A tryptophan on a strand of MazF5, a probable endoribonuclease of Mycobacterium tuberculosis, marked the site addressed by this antibody Fv. It shared that surface with several arginines and prolines.

Target sequence: MTALPARGEVWWCEMAEIGRRPVVVLSRDAAIPRLRRALVAPCTTTIRGLASEVVLEPGSDPIPRRSAVNLDSVESVSVAVLVNRLGRLADIRMRAICTALEVAVDCSR

Starting design: VH: EVQLVESGAEVKKPGSSVKVSCKASGDTFSDTDFSWVRQAPGQGLEWMGGIIPKGGKPNYAQKFQGRVTITADESTSTAYMELSSLRSEDTAVYYCARHGEFESWENPLFFSMDVWGQGTTVTVSS VL: QSALTQPASVSGSLGQSVTISCTGSSSDGGRLDFVSWYQQHPGKAPNLMIYDSNRASGVSNRFSGSKSGNTASLTISGLQAEDEADYYCSSYANENRYVFGGGTKLTVL

Modelled complex:
């Protein structure tokens, strides 16, 4: 049995119609076991340079290929589609992700 | 066609270090992952670590953390593995291997060691 | 013991089929992901045969790979003398690492 995902972890996510891709878990840890769902942001290899993106680097981050975490594409997924853990992001990365999410949802308005 | 050519056989004393080189030909050095895998006589394959040459940091198997250093030089298309504090148990053939090219998250070839060097025999004896 | 378990040896007669198993552990870092199969003849470097369920370039269609749960299988049909070799599975592991199984010696009778 796979351990439950936790905030700041990078996981392989397998969804029908979309296929397999890495995602970053955004949800607070207490919510995941209660909801059996997690908010996630996908990692894409198309990097557009948006303020709502955070670039991850292989060797420094638990990602096999240079990718952007896309905070414009946050979604809720069942924990059942989070199939294998790649690793955990450093705190500085998660702070950047939170800032990018604030941009994506326009928190300063 | 991609080929990996490793440096020649080495005989080392316990406590010393060895540095094995792996020169790639065929224009795919920077955009894929390289692994170092060893095989002691009569034993199985053992992954030691790897590196993506383009700006990547190496990653090591826990067993070798602290003794192995993996580097890459893009200008010469050469990867290196250095193993320090050699012991007789480090006698093995040391392979470099190139992973497949990345095409998409759904194409798994990137996660496979597609091309292998000929192997470098390292013998550690007093 | 390796993180991936393979039988030490298998045998089959010319023209028959054999299956070699590769089982991950239930622990973190031991689950199967992106399984590959390698063939190694004595004195030679390993050669990639299968990546997930795909054959590597130039590999005979007598070789096939599959995975069910935490067990991957390499099946070789129509056994030929040249198939006598050692076979290793590998898996992508947590934190951008790789692991190999202990290897299986195939004997063709």
């Amino acid at each position: 049995m796979t351990a439950l995902p936790a905030r700041g972890e990078v996981w392989w996510c397998e969804m029908a119609e979309i296929g397999r891709r890495p995602v970053v878990v955004l949800s607070r840890d207490a919510a995941i076991p209660r909801l059996r769902r997690a908010l996630v942001a996908p990692c894409t290899t198309t990097i557009r340079g948006l303020a709502s993106e955070v670039v991850l680097e292989p060797g420094s981050d638990p990602i096999p290929r240079r990718s952007a975490v896309n905070l414009d594409s946050v979604e809720s997924v069942s924990v059942a589609v989070l199939v294998n853990r790649l690793g955990r992001l450093a705190d500085i990365r998660m702070r950047a992700i939170c800032t990018a999410l604030e941009v994506a949802v326009d928190c300063s308005r | 066609e991609v080929q990996l050519v490793e440096s020649g056989a080495e005989v080392k004393k316990p406590g010393s270090s060895v540095k094995v080189s792996c020169k790639a030909s065929g224009d795919t050095f920077s955009d894929t992952d390289f692994s170092w895998v060893r095989q002691a006589p009569g034993q199985g394959l053992e992954w030691m670590g790897g590196i993506i040459p383009k700006g990547g940091k190496p990653n090591y198997a826990q067993k070798f953390q602290g003794r192995v250093t993996i580097t890459a030089d893009e200008s010469t298309s050469t990867a290196y593995m250095e193993l320090s504090s050699l012991r007789s148990e480090d006698t093995a053939v040391y392979y470099c291997a190139r992973h497949g090219e990345f095409e998409s998250w759904e194409n798994p070839l990137f996660f496979s060691m597609d091309v292998w060097g000929q192997g470098t025999t390292v013998t550690v004896s007093s | 013991q390796s993180a991936l378990t393979q039988p030490a040896s298998v045998s089959g007669s010319l023209g028959q089929s054999v299956t070699i198993s590769c089982t991950g552990s239930s622990s973190d870092g031991g689950r199967l992901d992106f399984v590959s199969w390698y063939q190694q003849h004595p004195g030679k470097a390993p050669n990639l045969m299968i990546y997930d369920s795909n054959r590597a370039s130039g590999v005979s269609n007598r070789f096939s790979g599959s995975k069910s749960g935490n067990t991957a299988s390499l099946t070789i049909s129509g056994l030929q003398a040249e198939d006598e070799a050692d076979y290793y599975c590998s898996s992508y592991a947590n934190e951008n690492r790789y692991v190999f199984g202990g290897g299986t010696k195939l004997t063709v009778l």

Nothing was measured in the laboratory: every structure was modelled, and every effect was judged by computation. Residues were numbered sequentially along each chain, rather than by an antibody convention. Each variant was compared with the working design, the best one up to that point.

## Light-chain Asn94Ala

Light-chain Asn94Ala, in CDR-L3, was predicted to be neutral. The asparagine had only grazed target Arg85 and Leu86, and the alanine lay just as loosely against target Asn84 and Arg85. The amide apparently contributed little here, and the starting sequence remained the working design.

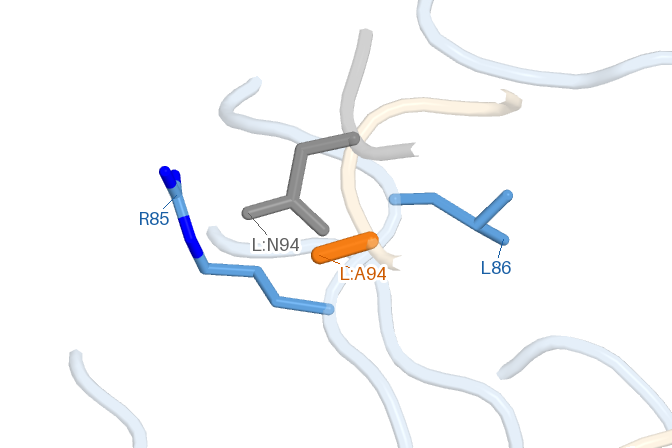
Light-chain Asn94Ala, with the old side chain in gray, the new one in orange, and target Arg85 and Leu86 in blue. Only one of the repeated predictions is pictured each time, with dashes for its possible hydrogen bonds; the description keeps to bonds found in a majority of the models.

## Heavy-chain Asp31Trp

In CDR-H1, heavy-chain Asp31Trp was predicted to weaken binding. The aspartate had hydrogen-bonded through its backbone to target Arg65. A bulky indole may have been hard to accommodate there, but the variant could not be placed reliably on the target, so the cause remained uncertain. Aspartate was retained.

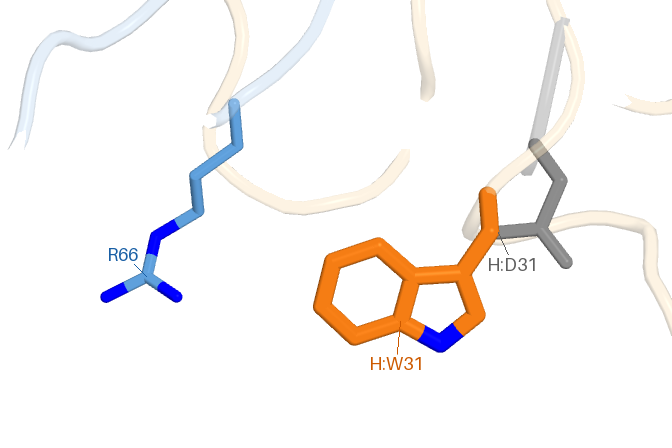
Heavy-chain Asp31Trp, shown with target Arg66.

## Heavy-chain Lys57Pro with light-chain Asp33Ala/Asn94Ala

Combining heavy-chain Lys57Pro with light-chain Asp33Ala/Asn94Ala was predicted to strengthen binding greatly. In CDR-L1, light-chain Asp33 had formed hydrogen bonds to target Trp12 and Asn84 and a salt bridge to target Arg20. Alanine gave these up and kept only the packing against Asn84. In CDR-H2, the proline rested on target Gly59 as the lysine had, while light-chain Ala94 now settled against target Leu86.

A carboxylate must shed water to enter an interface, and the aspartate's bonds may not have repaid that cost. With three simultaneous replacements, however, none could be given the credit. All three entered the working design.

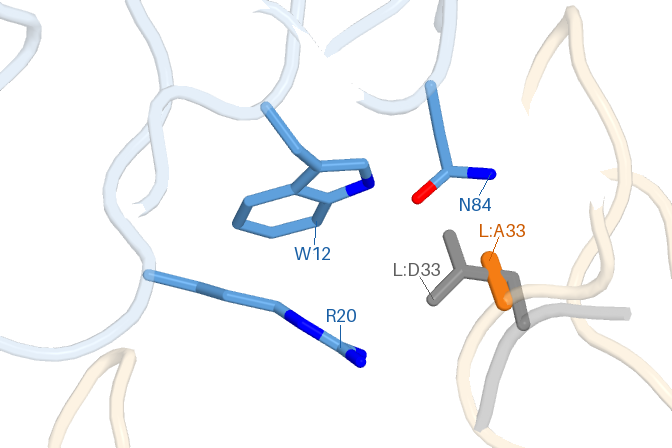
Light-chain Asp33Ala beside target Trp12, Arg20 and Asn84.

## Light-chain Ala33Phe

Light-chain Ala33Phe was predicted to be beneficial. Whereas alanine had touched target Asn84, phenylalanine lay against target Trp12, Glu14, Arg20 and Val83. Light-chain Tyr92 also gained a hydrogen bond to target Trp12. A flat ring can pack against an indole, a valine and the methylene groups of charged side chains, which plausibly suited it to this mixed patch. Phenylalanine was carried forward.

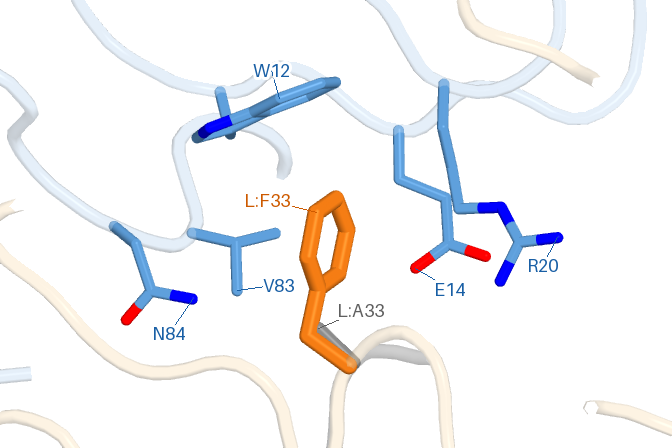
Light-chain Ala33Phe among target Trp12, Glu14, Arg20, Val83 and Asn84, with the old binder superimposed on the new pose.

## Heavy-chain Trp105Gln

The CDR-H3 replacement heavy-chain Trp105Gln was predicted to be strongly deleterious. The tryptophan had nestled among target Trp12, Arg21, Pro22, Thr45, Ile63, Pro64 and Arg65, donating a hydrogen bond to the backbone of target Cys43. Glutamine reached only target Thr45 and Thr46, with a hydrogen bond to the latter. Its small, flexible amide seemed a poor substitute for the broad indole in this pocket, and tryptophan stayed.

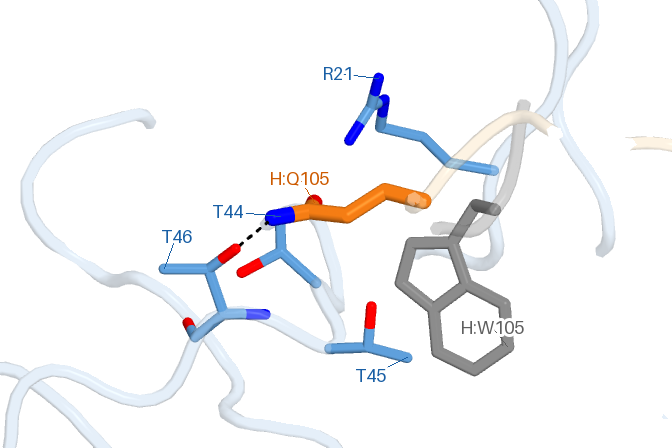
Heavy-chain Trp105Gln near target Arg21, Thr44, Thr45 and Thr46, with the old binder superimposed on the new pose.

## Heavy-chain Pro57Thr

Heavy-chain Pro57Thr was predicted to strengthen binding. Both residues lay against Gly59 in a target loop, so the local contacts did not explain the difference. Elsewhere, light-chain Asn96 gained packing against target Pro64. Releasing proline's backbone constraint may have allowed a small adjustment of the interface. Threonine joined the working design.

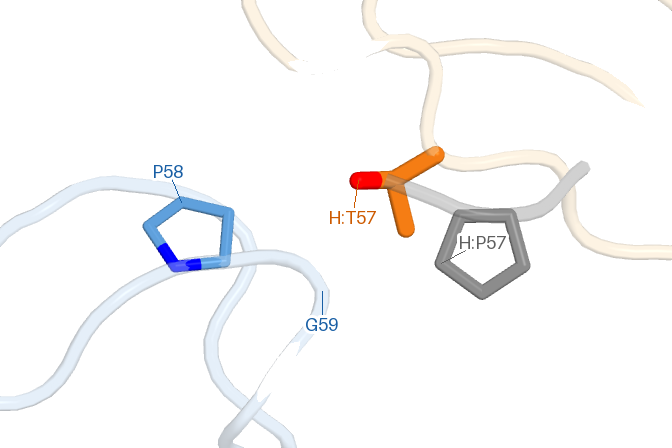
Heavy-chain Pro57Thr next to target Pro58 and Gly59.

## Heavy-chain Thr32Tyr

With heavy-chain Thr32Tyr, predicted binding was essentially unchanged. Threonine and tyrosine alike only brushed target Arg65 from CDR-H1, suggesting that the added ring found no useful surface to cover. The replacement was not adopted.

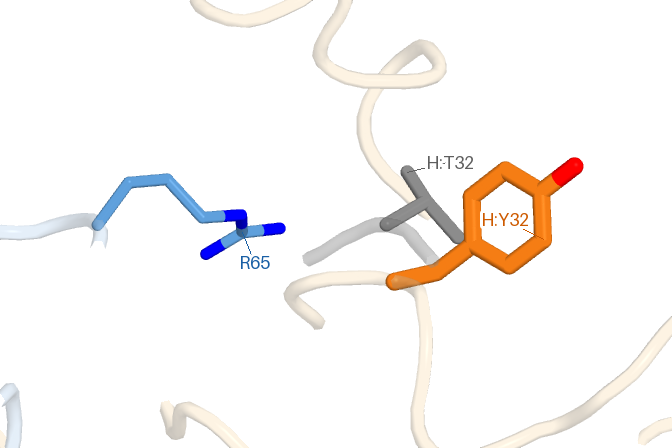
Heavy-chain Thr32Tyr beside target Arg65.

## Heavy-chain Thr57Pro with light-chain Ser53Thr/Glu95Gly

Heavy-chain Thr57Pro together with light-chain Ser53Thr/Glu95Gly was predicted to be deleterious. In CDR-L3, light-chain Glu95 had held target Arg85 through both a salt bridge and a hydrogen bond between backbones; glycine preserved only the backbone bond. The proline made scant contact with target Gly59, and light-chain position 53, in CDR-L2, had no consistent contact before or after.

The missing salt bridge could have contributed, but proline had already compared unfavorably with threonine, and the effects could not be separated. The working design was unchanged.

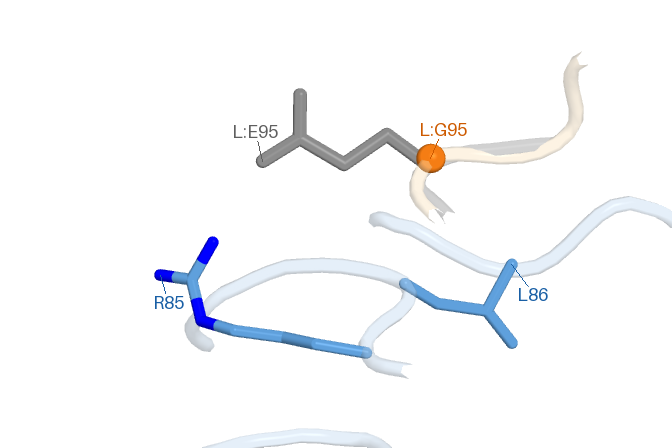
Light-chain Glu95Gly alongside target Arg85 and Leu86.

## Light-chain Phe33Ala

The reversion light-chain Phe33Ala was predicted to weaken binding. The ring's packing against target Trp12, Glu14, Arg20 and Val83 gave way to a hydrogen bond from the alanine backbone to Arg20. Heavy-chain Asp33 also lost its salt bridge to target Arg65. This agreed with the earlier comparison of alanine and phenylalanine, now with threonine at heavy-chain position 57, and the ring was kept.

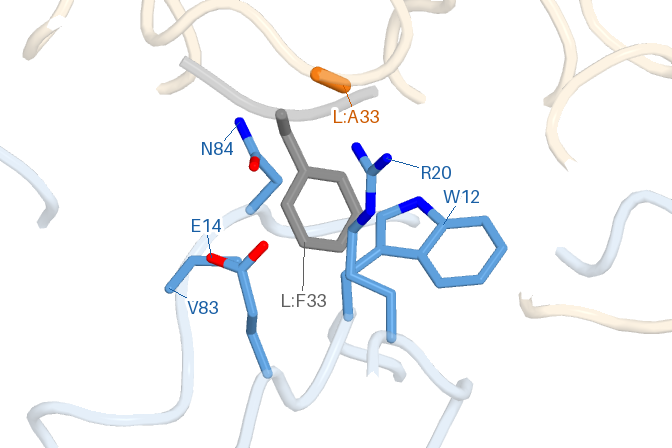
Light-chain Phe33Ala with target Trp12, Glu14, Arg20, Val83 and Asn84.

## Light-chain Glu95Asp

Light-chain Glu95Asp was predicted to weaken binding sharply. Aspartate retained both the salt bridge and the backbone hydrogen bond to target Arg85, so these contacts did not account for the loss. Farther away, among other changes, heavy-chain Ile52 lost its packing against target Pro64, and heavy-chain Trp105 against target Arg65. Holding the same partner with a side chain one methylene shorter may have pulled the rest of the interface out of alignment. Glutamate remained.

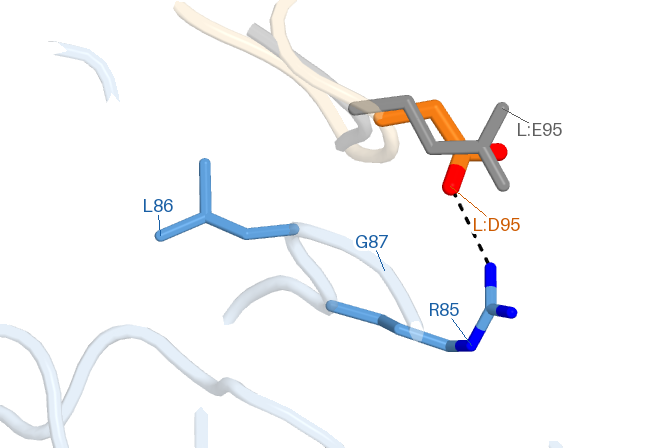
Light-chain Glu95Asp beside target Arg85, Leu86 and Gly87.

## Heavy-chain Trp105Gln/Phe110Glu with light-chain Phe34Asp

A variant carrying heavy-chain Trp105Gln/Phe110Glu and light-chain Phe34Asp was predicted to be strongly deleterious. In the working design, heavy-chain Trp105 filled its pocket, heavy-chain Phe110 leaned on target Arg65, and light-chain Phe34 covered target Trp12 and Arg20. With all three aromatics exchanged for polar groups, no dependable binding arrangement emerged, so new contacts could not be assigned. Trp105Gln alone had already caused a large predicted loss, leaving the share of the other two unknown. None was retained.

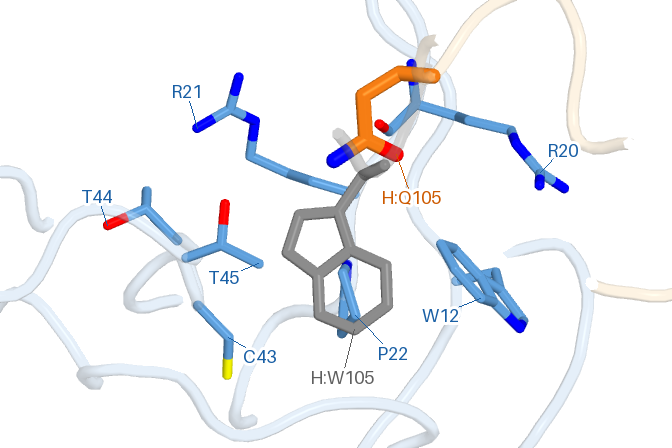
Heavy-chain Trp105Gln, shown with target Trp12, Arg20, Arg21, Pro22, Cys43, Thr44 and Thr45.

## Heavy-chain Trp105Tyr

Heavy-chain Trp105Tyr was predicted to weaken binding. Tyrosine preserved the packing against target Trp12, Arg21, Pro22, Thr45 and Pro64, but not against Ile63 or Arg65. It hydrogen-bonded to target Ser67 and the Arg65 backbone in place of the Cys43 backbone. The penalty was smaller than for glutamine, consistent with a pocket that favored an aromatic ring and was best filled by the larger indole. The working design kept tryptophan.

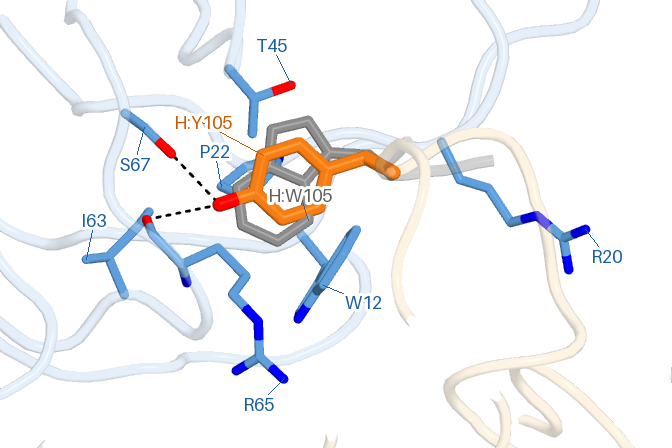
Heavy-chain Trp105Tyr among target Trp12, Arg20, Pro22, Thr45, Ile63, Arg65 and Ser67.

## Light-chain Phe33Ile

For light-chain Phe33Ile, a large loss of binding was predicted. Isoleucine still met target Trp12 and Arg20, but touched Asn84 instead of Glu14 and Val83. Heavy-chain Asp33 lost its salt bridge to target Arg65, and heavy-chain Trp105 its contact with target Ile63.

Because isoleucine fared worse than the smaller alanine, hydrophobic bulk alone could not explain the preference for phenylalanine. Branching close to the backbone may have fitted awkwardly where a flat ring lay comfortably and a methyl group simply left space. The variant was set aside.

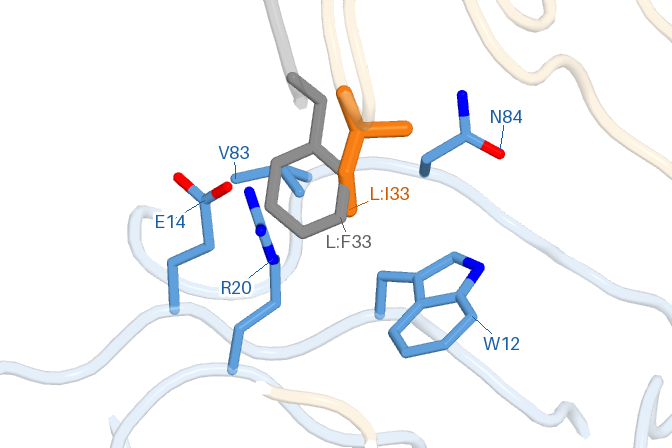
Light-chain Phe33Ile near target Trp12, Glu14, Arg20, Val83 and Asn84.

## Heavy-chain Thr57Ser/Phe102Asp/Glu106Trp

Heavy-chain Thr57Ser/Phe102Asp/Glu106Trp was predicted to weaken binding greatly. Threonine had contacted target Gly59, and phenylalanine target Thr45 and Arg65, but neither the serine nor the aspartate kept a lasting contact. The glutamate's salt bridge to target Arg20 also disappeared.

The antibody shifted, and the new heavy-chain Trp106 occupied the pocket formerly held by its neighbor Trp105, even taking up the hydrogen bond to the target Cys43 backbone. Trp105 lost contact with target Trp12 and Pro22. The added indole thus seemed to displace an existing interaction, although no single replacement could be blamed for the outcome. The working design stood.

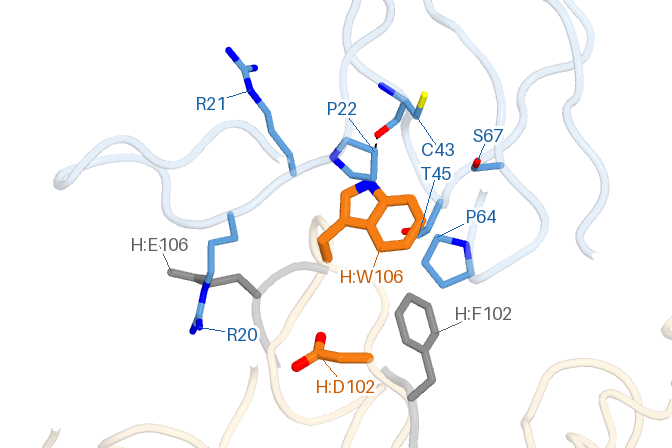
Heavy-chain Phe102Asp/Glu106Trp with target Arg20, Arg21, Pro22, Cys43, Thr45, Pro64 and Ser67.

## Light-chain Phe34Asp

In CDR-L1, light-chain Phe34Asp was predicted to be deleterious. The ring had rested against target Trp12 and Arg20. Aspartate formed a salt bridge with that arginine but gave up the contact with the tryptophan, and the antibody moved on the target. The new charge pair apparently did not compensate for the lost aromatic packing, and phenylalanine was retained.

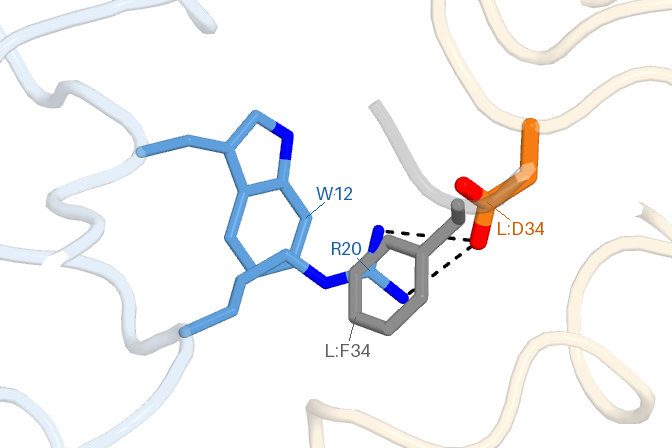
Light-chain Phe34Asp beside target Trp12 and Arg20.

## The final design and the site's preferences

The best design overall was the variant produced by heavy-chain Pro57Thr. It differed from the start by heavy-chain Lys57Thr and light-chain Asp33Phe/Asn94Ala, and was predicted to bind far more strongly, through a confidently modelled interface.

Final design: VH: EVQLVESGAEVKKPGSSVKVSCKASGDTFSDTDFSWVRQAPGQGLEWMGGIIPKGGTPNYAQKFQGRVTITADESTSTAYMELSSLRSEDTAVYYCARHGEFESWENPLFFSMDVWGQGTTVTVSS VL: QSALTQPASVSGSLGQSVTISCTGSSSDGGRLFFVSWYQQHPGKAPNLMIYDSNRASGVSNRFSGSKSGNTASLTISGLQAEDEADYYCSSYAAENRYVFGGGTKLTVL

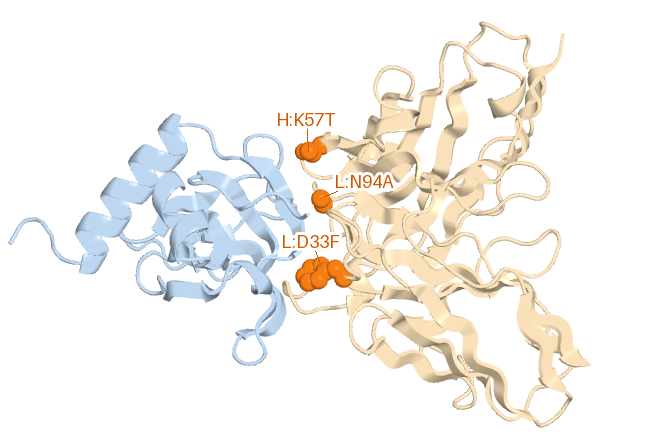
The whole final complex, with the target in pale blue, the antibody in pale orange, and the side chains that differ from the start as orange spheres.

The predictions favored an aromatic cluster around target Trp12. Heavy-chain position 105 called for tryptophan, which filled the adjoining pocket and bonded to the target Cys43 backbone. Light-chain positions 33 and 34 did best with phenylalanines lying against target Trp12 and Arg20. Heavy-chain Phe111 and light-chain Tyr92 completed the cluster, although neither was varied.

Around this core, acidic residues paired with the target's arginines: heavy-chain Asp33 with Arg65, heavy-chain Glu106 and light-chain Asp52 with Arg20, and light-chain Glu95 with Arg85. Only the last was replaced on its own, and there glutamate was strongly preferred to aspartate. Threonine was favored over proline at heavy-chain position 57, while heavy-chain position 32 and light-chain position 94 tolerated the replacements tried.

The predictions disfavored smaller side chains at heavy-chain position 105, tryptophan at heavy-chain position 31, alanine and especially isoleucine at light-chain position 33, and the exchange of a well-seated ring for a carboxylate, even when a salt bridge resulted.